# Side-chain changes in a minibinder against a Rhodobacterales thioesterase

The starting design is a 65-residue minibinder that lays one strand and one helix against a thioesterase from Rhodobacterales.

Target sequence: MDIAYHTPLSAQQQASLGISPATPLAVADRVHHDDLDTLNHVNNTRYFVWFERLRIRHMRMYGIGKLNDPASPRIVIRSGEVRFIEEIRAGTDYVVTTACSALRTTSMTLDQAIWAEGRQRATFRCVMVLLTQDGSERLPIPQDIRAKLIADGAVES

Starting design: GKFKEFYMRFSMDPKDNMNKETHKKVADELKAAVEAYMKKHGPSDMDKDVDKIAEAFAAFLASSQ

Co-folded model of the target and the binder:
């Protein structure tokens, strides 16, 4: 199946690739030579790069965490959970997915996964916290952003 | 091949996330988890350069907005 790289996949496209349930952001790419370790498998360090890239893009979808905006809150990882499940071989198409699954007053839980050949290869779940620019205080998630995250499936607590 | 499912949790005070020493501390926890995994299951399933894995993870933690 031909899919577009670097461009968000529709829910239908995600389903056709074995990704279920659909996430608000899923982006395909292909393993390149510089992603490989000496054993000709994807270097596990690359998973962090792919997760980070998509997490930043996910936050921009909602208007969160703008680097060049001094009025924007600082967003940091408080905690997380890393799983490495299955190796990815050279020349494989992969998809990174990101969804916000839970919200609290000053925090959000993001669920990220890397999929290839219809199976999860790695996952990263994290709790992100909003802070003042100097990092001294927690800030509430703005209500307009909160509403968009809920509309896309986040659960409040 | 498949991993024997590697799993690692971490946490930090959110205010300390701006501190590179805290990032190194958490990255060293990942390094220890990878080393424990390889001791139990052998190194064939994972990148064996644990210092590079820890460095990548520290950069990953620091890159949050």
């Amino acid at each position: 199946m031909d899919i577009a790289y670097h461009t968000p996949l529709s829910a239908q496209q995600q389903a056709s690739l074995g990704i279920s349930p659909a996430t608000p952001l899923a982006v395909a790419d292909r393993v390149h030579h510089d992603d490989l370790d000496t054993l000709n498998h994807v270097n596990n360090t690359r998973y962090f790069v792919w997760f980070e890239r998509l997490r930043i893009r996910h936050m921009r979808m909602y208007g969160i965490g703008k680097l060049n905006d001094p009025a924007s809150p600082r967003i940091v990882i408080r905690s997380g959970e890393v799983r490495f499940i299955e190796e990815i071989r050279a020349g494989t198409d992969y998809v990174v997915t990101t969804a916000c699954s839970a919200l609290r007053t000053t925090s959000m839980t993001l669920d990220q996964a890397i999929w290839a050949e219809g199976r999860q290869r790695a996952t990263f779940r994290c709790v992100m916290v909003l802070l003042t620019q100097d990092g001294s205080e927690r800030l509430p998630i703005p209500q307009d952003i909160r509403a968009k995250l809920i509309a896309d499936g986040a659960v409040e607590s | 091949g498949k991993f024997k499912e590697f799993y690692m949790r971490f946490s930090m005070d959110p205010k300390d996330n701006m501190n590179k020493e805290t990032h190194k501390k958490v990255a060293d926890e990942l390094k220890a988890a990878v080393e424990a995994y390889m001791k139990k299951h052998g190194p064939s399933d994972m990148d064996k350069d644990v210092d590079k894995i820890a460095e990548a993870f520290a950069a990953f933690l620091a890159s949050s907005q």

All structures here are computed, and every verdict on binding is a prediction from the modeled interface, not a measurement.

The binder's strand pairs with a target strand: binder F6, M8, F10 and M12 form backbone hydrogen bonds with target F84, V82, G80 and R78, respectively. Alongside, the binder's second helix sets I53, F57 and F60 against the target helix bearing T45, F48 and E52. Each new design is compared with the working design, the best so far.

## P to L at position 14

With P to L at position 14, the design underperforms badly in silico. The proline, in the loop after the binder's strand, rests against target R78 and V129, whereas the leucine design cannot be placed reliably. Proline restricts the backbone, so it may hold this loop in a shape that fits.

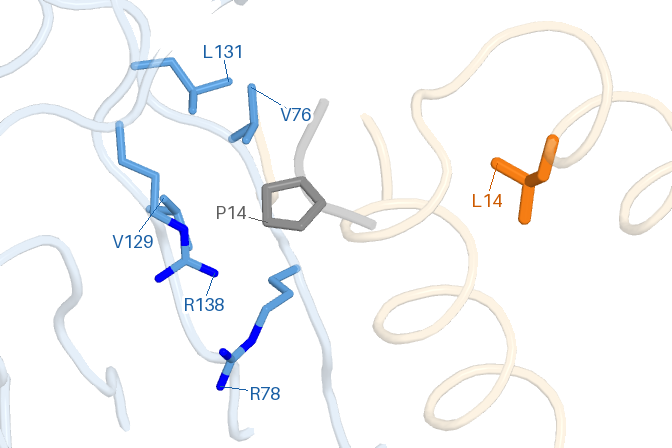
P to L at position 14, overlaid on the earlier pose, with the old side chain gray, the new one orange and target residues, including R78 and V129, blue. Only one of the repeated predictions is pictured each time, with dashes for its possible hydrogen bonds; the text counts only contacts that most of the models share.

## F to L at position 10

Changing F to L at position 10 puts the design far behind in the prediction. The ring lies against target I77, S79, G80 and F124; leucine keeps only the backbone bond to G80, and binder S11, M12 and L30 also lose contacts. Leucine is hydrophobic too, so the ring's size and flatness probably matter.

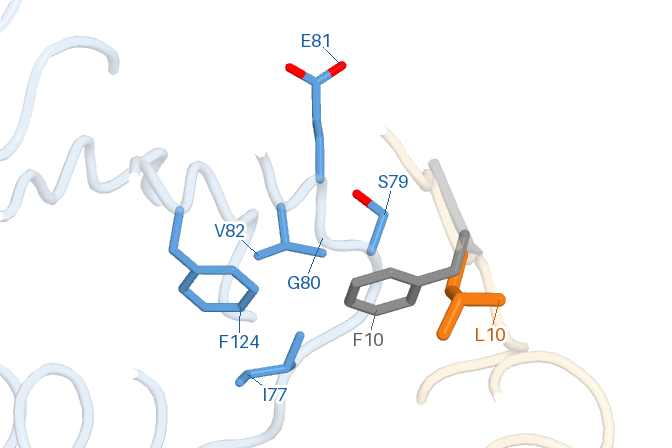
F to L at position 10, near target I77, G80 and F124.

## I to L at position 53

The design with I to L at position 53 outperforms the start in silico. From the second helix, isoleucine reaches only target T45, while leucine also meets N44, F48 and F84. The two are isomers, so the gain likely comes from shape: leucine branches farther from the backbone. This becomes the working design.

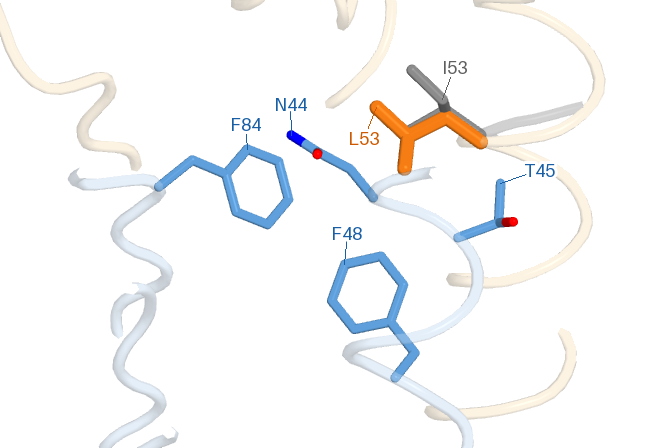
I to L at position 53, among target N44, T45, F48 and F84.

## F to D at position 6

F to D at position 6 comes out far behind in the prediction. Phenylalanine both leans on target F84 and bonds to its backbone; with aspartate, no dependable arrangement emerges. A short, charged side chain is presumably a poor partner for that ring.

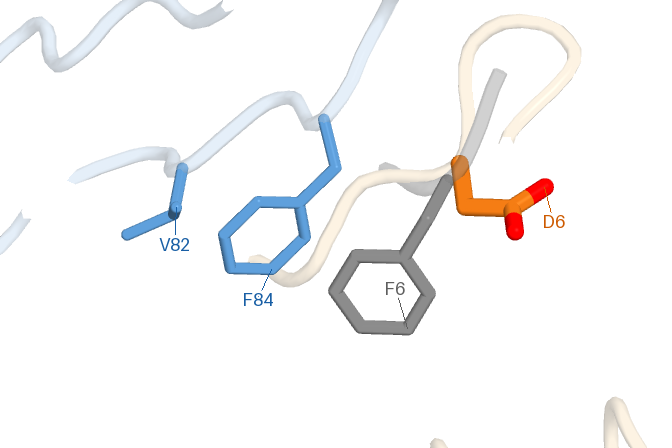
F to D at position 6, beside target V82 and F84.

## A to K at position 58

A to K at position 58 leaves the prediction about level. Neither residue at this helix position makes lasting contact with the target. Binder F3 and F57 lose contact with target E86 and V82, respectively, at no evident cost. Alanine stays.

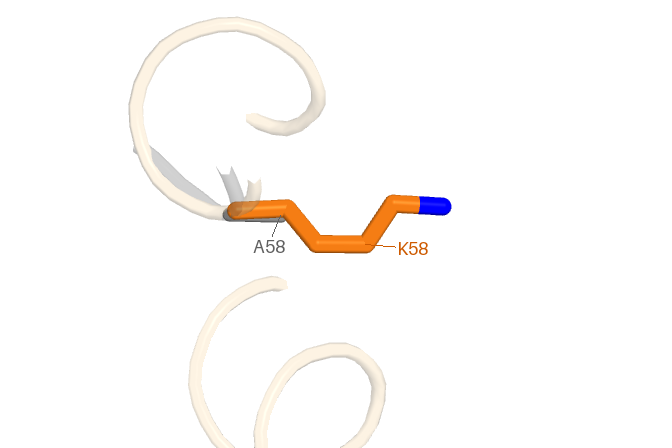
A to K at position 58, with no target residue close enough to draw.

## F to E at position 10, N to F at 17

Together, F to E at position 10 and N to F at position 17 underperform severely in silico. Beforehand, binder F10 covers target I77 and F124, while the loop asparagine touches target V76 and bonds to the I77 backbone. Afterward, the binder's placement is uncertain. Charge on a hydrophobic patch is a plausible cause, though the changes cannot be separated.

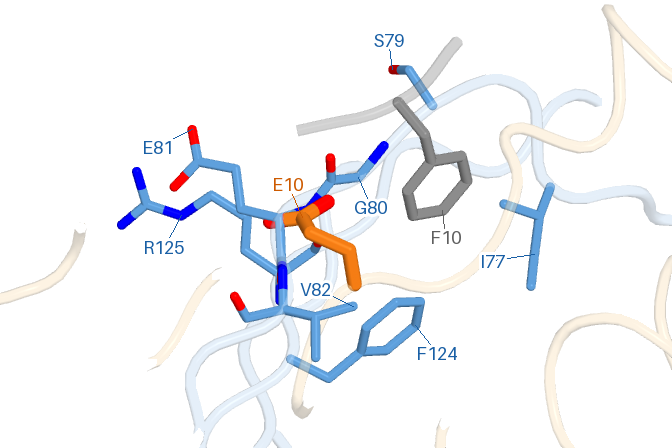
F to E at position 10, overlaid on the earlier pose, near target I77, G80 and F124.

## F to E at position 3, F to Y at 6

Pairing F to E at position 3 with F to Y at position 6 leaves the design far behind in the prediction. Binder F3, in the opening loop, lies on target I85 and E86; glutamate only grazes I85 and may be repelled by the acidic residues nearby. Tyrosine preserves the contacts with target F84, although binder L53 loses its own.

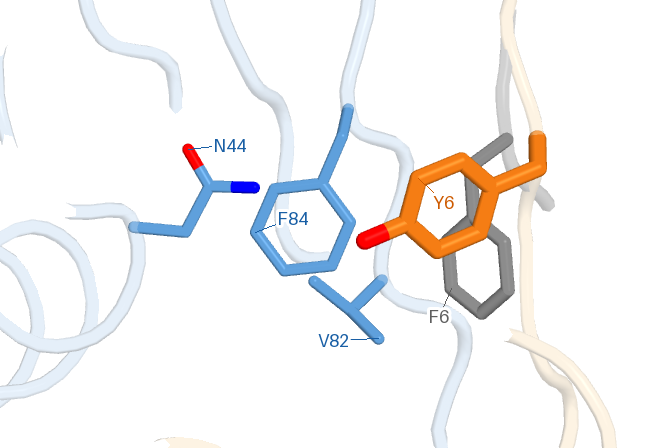
F to Y at position 6, near target N44, V82 and F84.

## A to K at position 59

With A to K at position 59, the design roughly ties the working design in silico. This helix position has no stable target partner before or after. The binder's opening loop gains contacts with target F84, I85 and E87 without predicted benefit, and the change is dropped.

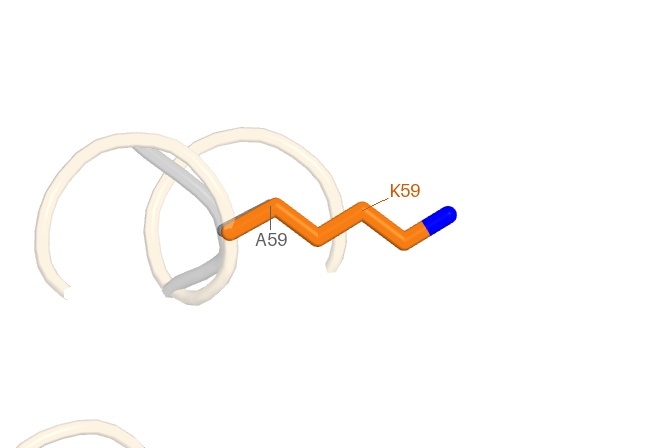
A to K at position 59, with no target residue in drawing range.

## F to A at position 3, F to Y at 6

F to A at position 3 plus F to Y at position 6 underperforms by a wide margin in silico. Alanine merely brushes target I85 and E87, while tyrosine again retains the contacts with target F84. Both tyrosine designs fare poorly, which casts suspicion on the added hydroxyl, but both also remove the ring at position 3.

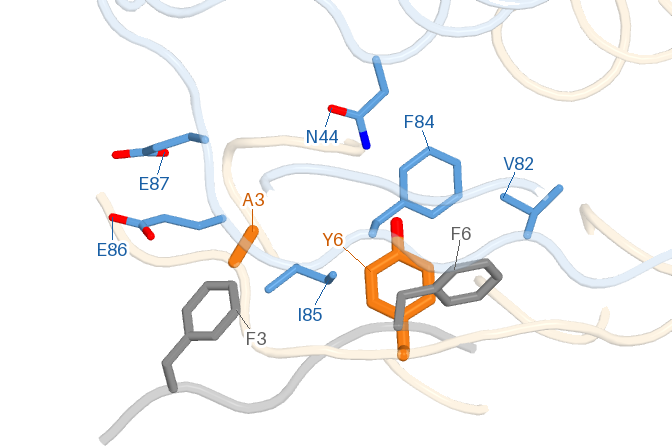
F to Y at position 6 and F to A at position 3, along target F84 through E87.

## S to T at position 11

The prediction is essentially unmoved by S to T at position 11. Either small hydroxyl side chain sits against target S79, and contacts elsewhere are both gained and lost. Serine stays in the strand.

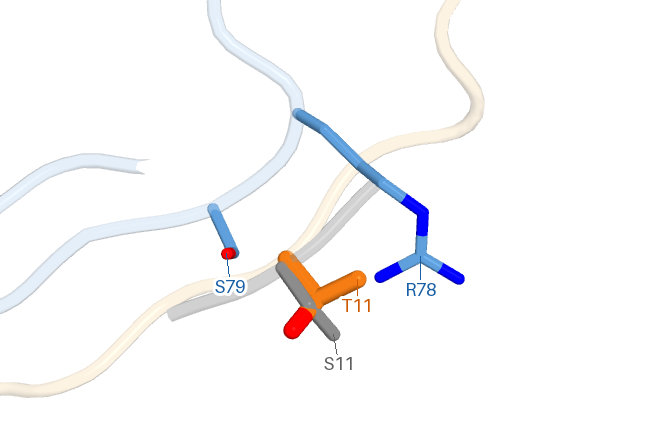
S to T at position 11, beside target R78 and S79.

## F to R at position 3, N to V at 17

Combining F to R at position 3 with N to V at position 17 brings the design out ahead in the prediction. Arginine trades contact with target I85 and E86 for a salt bridge to E87. Valine gives up the hydrogen bond to target I77 but touches R78 as well as V76, and binder M18 gains target L131. Either change could be responsible, and both enter the working design.

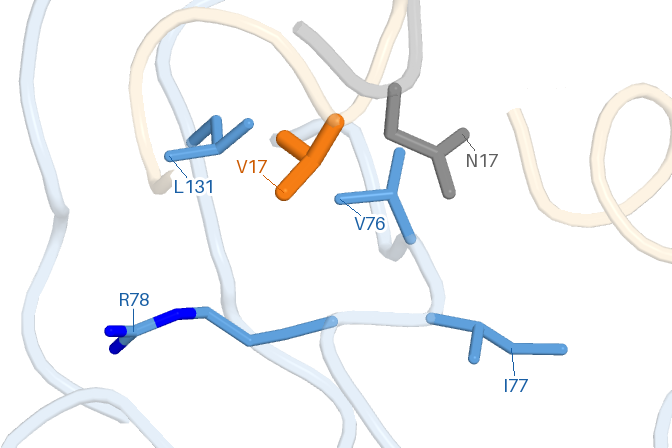
N to V at position 17, near target V76, I77, R78 and L131.

## Q to L at position 65

Q to L at position 65 performs about evenly in silico. The terminal glutamine skims target R74 and I75; leucine nestles against target I56, M59, G65 and I75, with a backbone bond to I75. The added contacts do not explain the flat result, and glutamine stays.

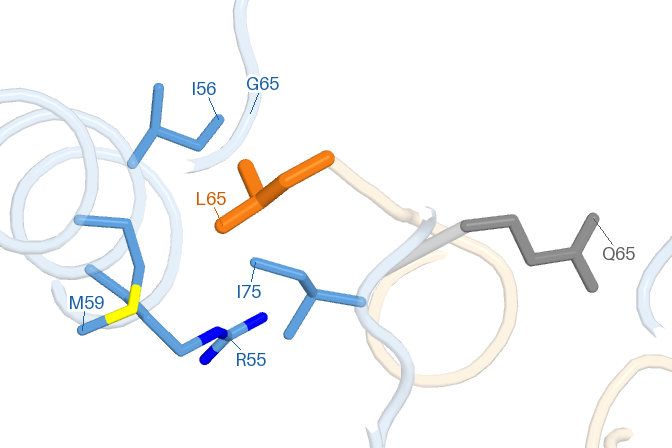
Q to L at position 65, with the old binder overlaid on the new pose, near target I56, M59 and I75.

## F to H at position 6, F to Y at 10 and 57

F to H at position 6, with F to Y at positions 10 and 57, falls far behind in the prediction. The phenylalanines cover hydrophobic target residues, including F84, F124 and F48, and the new design finds no trustworthy placement. More polar rings may suit this surface poorly, but no single change can be blamed.

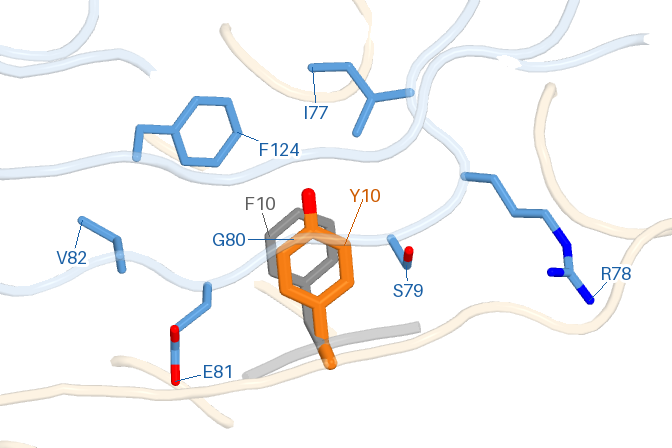
F to Y at position 10, near target I77, V82 and F124.

## K to L at position 52, L to V at 53, F to W at 60

This design carries K to L at position 52, L to V at position 53 and F to W at position 60, and it underperforms heavily in silico. Binder position 52 hardly reaches target T45 either way. Valine keeps target F84 but loses N44, T45 and F48. Tryptophan gains a hydrogen bond to target E52 but loses F51 and F124. A poorer fit between the helices is the likely reading.

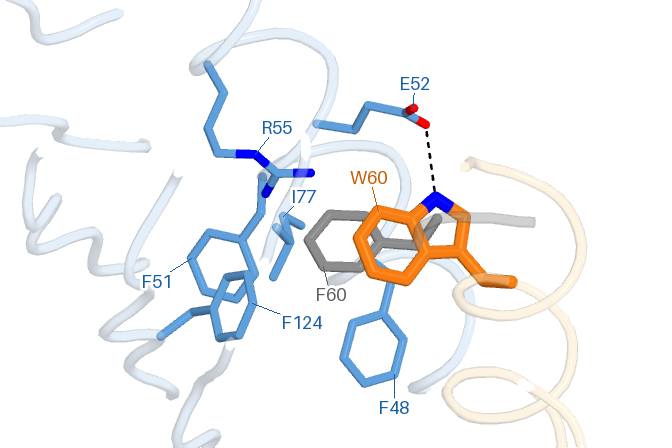
F to W at position 60, near target F48, E52, R55 and I77.

## Y to S at position 7, F to S at 10

With Y to S at position 7 and F to S at position 10, the design comes out far behind in the prediction. Binder S7 still touches target R83 but loses tyrosine's hydrogen bond and packing with E81. Binder S10 retains only the backbone bond to target G80, as leucine did, suggesting that strand pairing needs side-chain support.

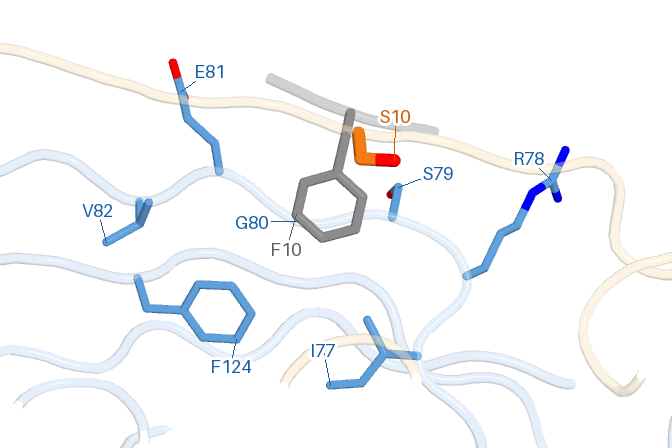
F to S at position 10, near target I77, G80 and F124.

## Y to R at position 7, D to F at 47, F to D at 60

Y to R at position 7, D to F at position 47 and F to D at position 60 together outperform the working design in silico. Arginine replaces a hydrogen bond to target E81 with a salt bridge. At loop position 47, aspartate scarcely reaches target L39, whereas phenylalanine settles against target F84. Binder D60 gives up target F51, I77 and F124 but keeps F48 and forms a salt bridge with R55.

These gains apparently outweigh the lost packing and the like charges now adjacent: binder R7 near target R83, and binder D60 near target E52. All three changes are carried forward, their separate contributions unknown.

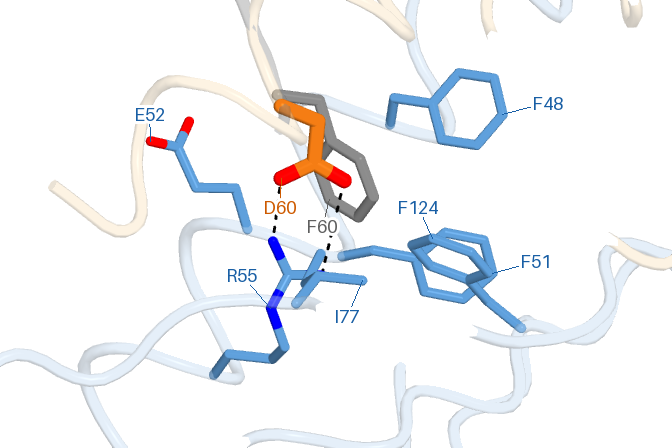
F to D at position 60, near target F48, E52 and R55.

## M to L at position 46

M to L at position 46 makes no appreciable difference in the prediction. Both loop residues bond through their backbone to target N44 and touch F84 and E86; leucine exchanges target E87 for I85. Methionine stays.

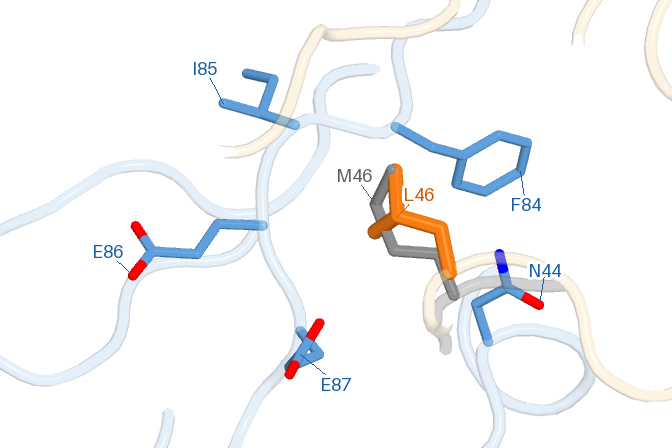
M to L at position 46, near target N44, F84, I85 and E86.

## The resulting design and what the target favors

The best design overall carries R3, R7, V17, F47, L53 and D60. It far outperforms the start in silico, with a confidently modeled interface.

Final design: GKRKEFRMRFSMDPKDVMNKETHKKVADELKAAVEAYMKKHGPSDMFKDVDKLAEAFAADLASSQ

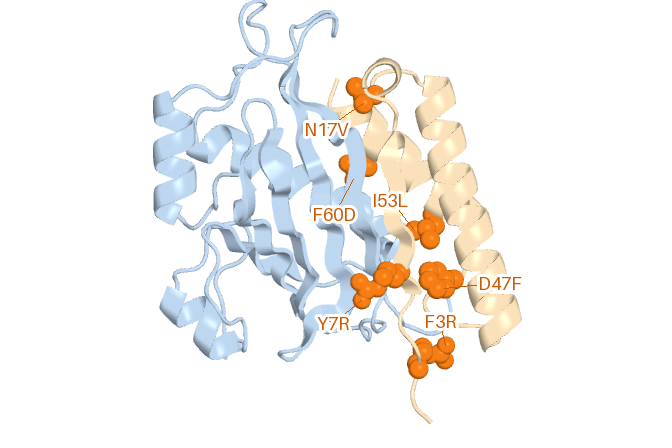
The final complex, with the target pale blue, the binder pale orange and side chains that differ from the start as orange spheres.

The predictions favor a binder strand paired along target R78 to F84, with phenylalanine at binder positions 6 and 10 and proline at 14. They also favor hydrophobic cover for target F48 and F84, supplied here by binder F47, L53 and F57; of these, only the leucine's benefit is isolated.

Around that core, the favored design matches charges: binder E5 with target R83, binder R7 and R9 with target E81, and binder D60 with target R55. Binder R3 and V17 are favored as a pair, although the arginine's salt bridge does not persist in the final model. The changes tried at binder positions 11, 46, 58, 59 and 65 matter little. The predictions argue against replacing the binder's P14 with leucine and, most consistently, against smaller or more polar side chains at positions 6 and 10.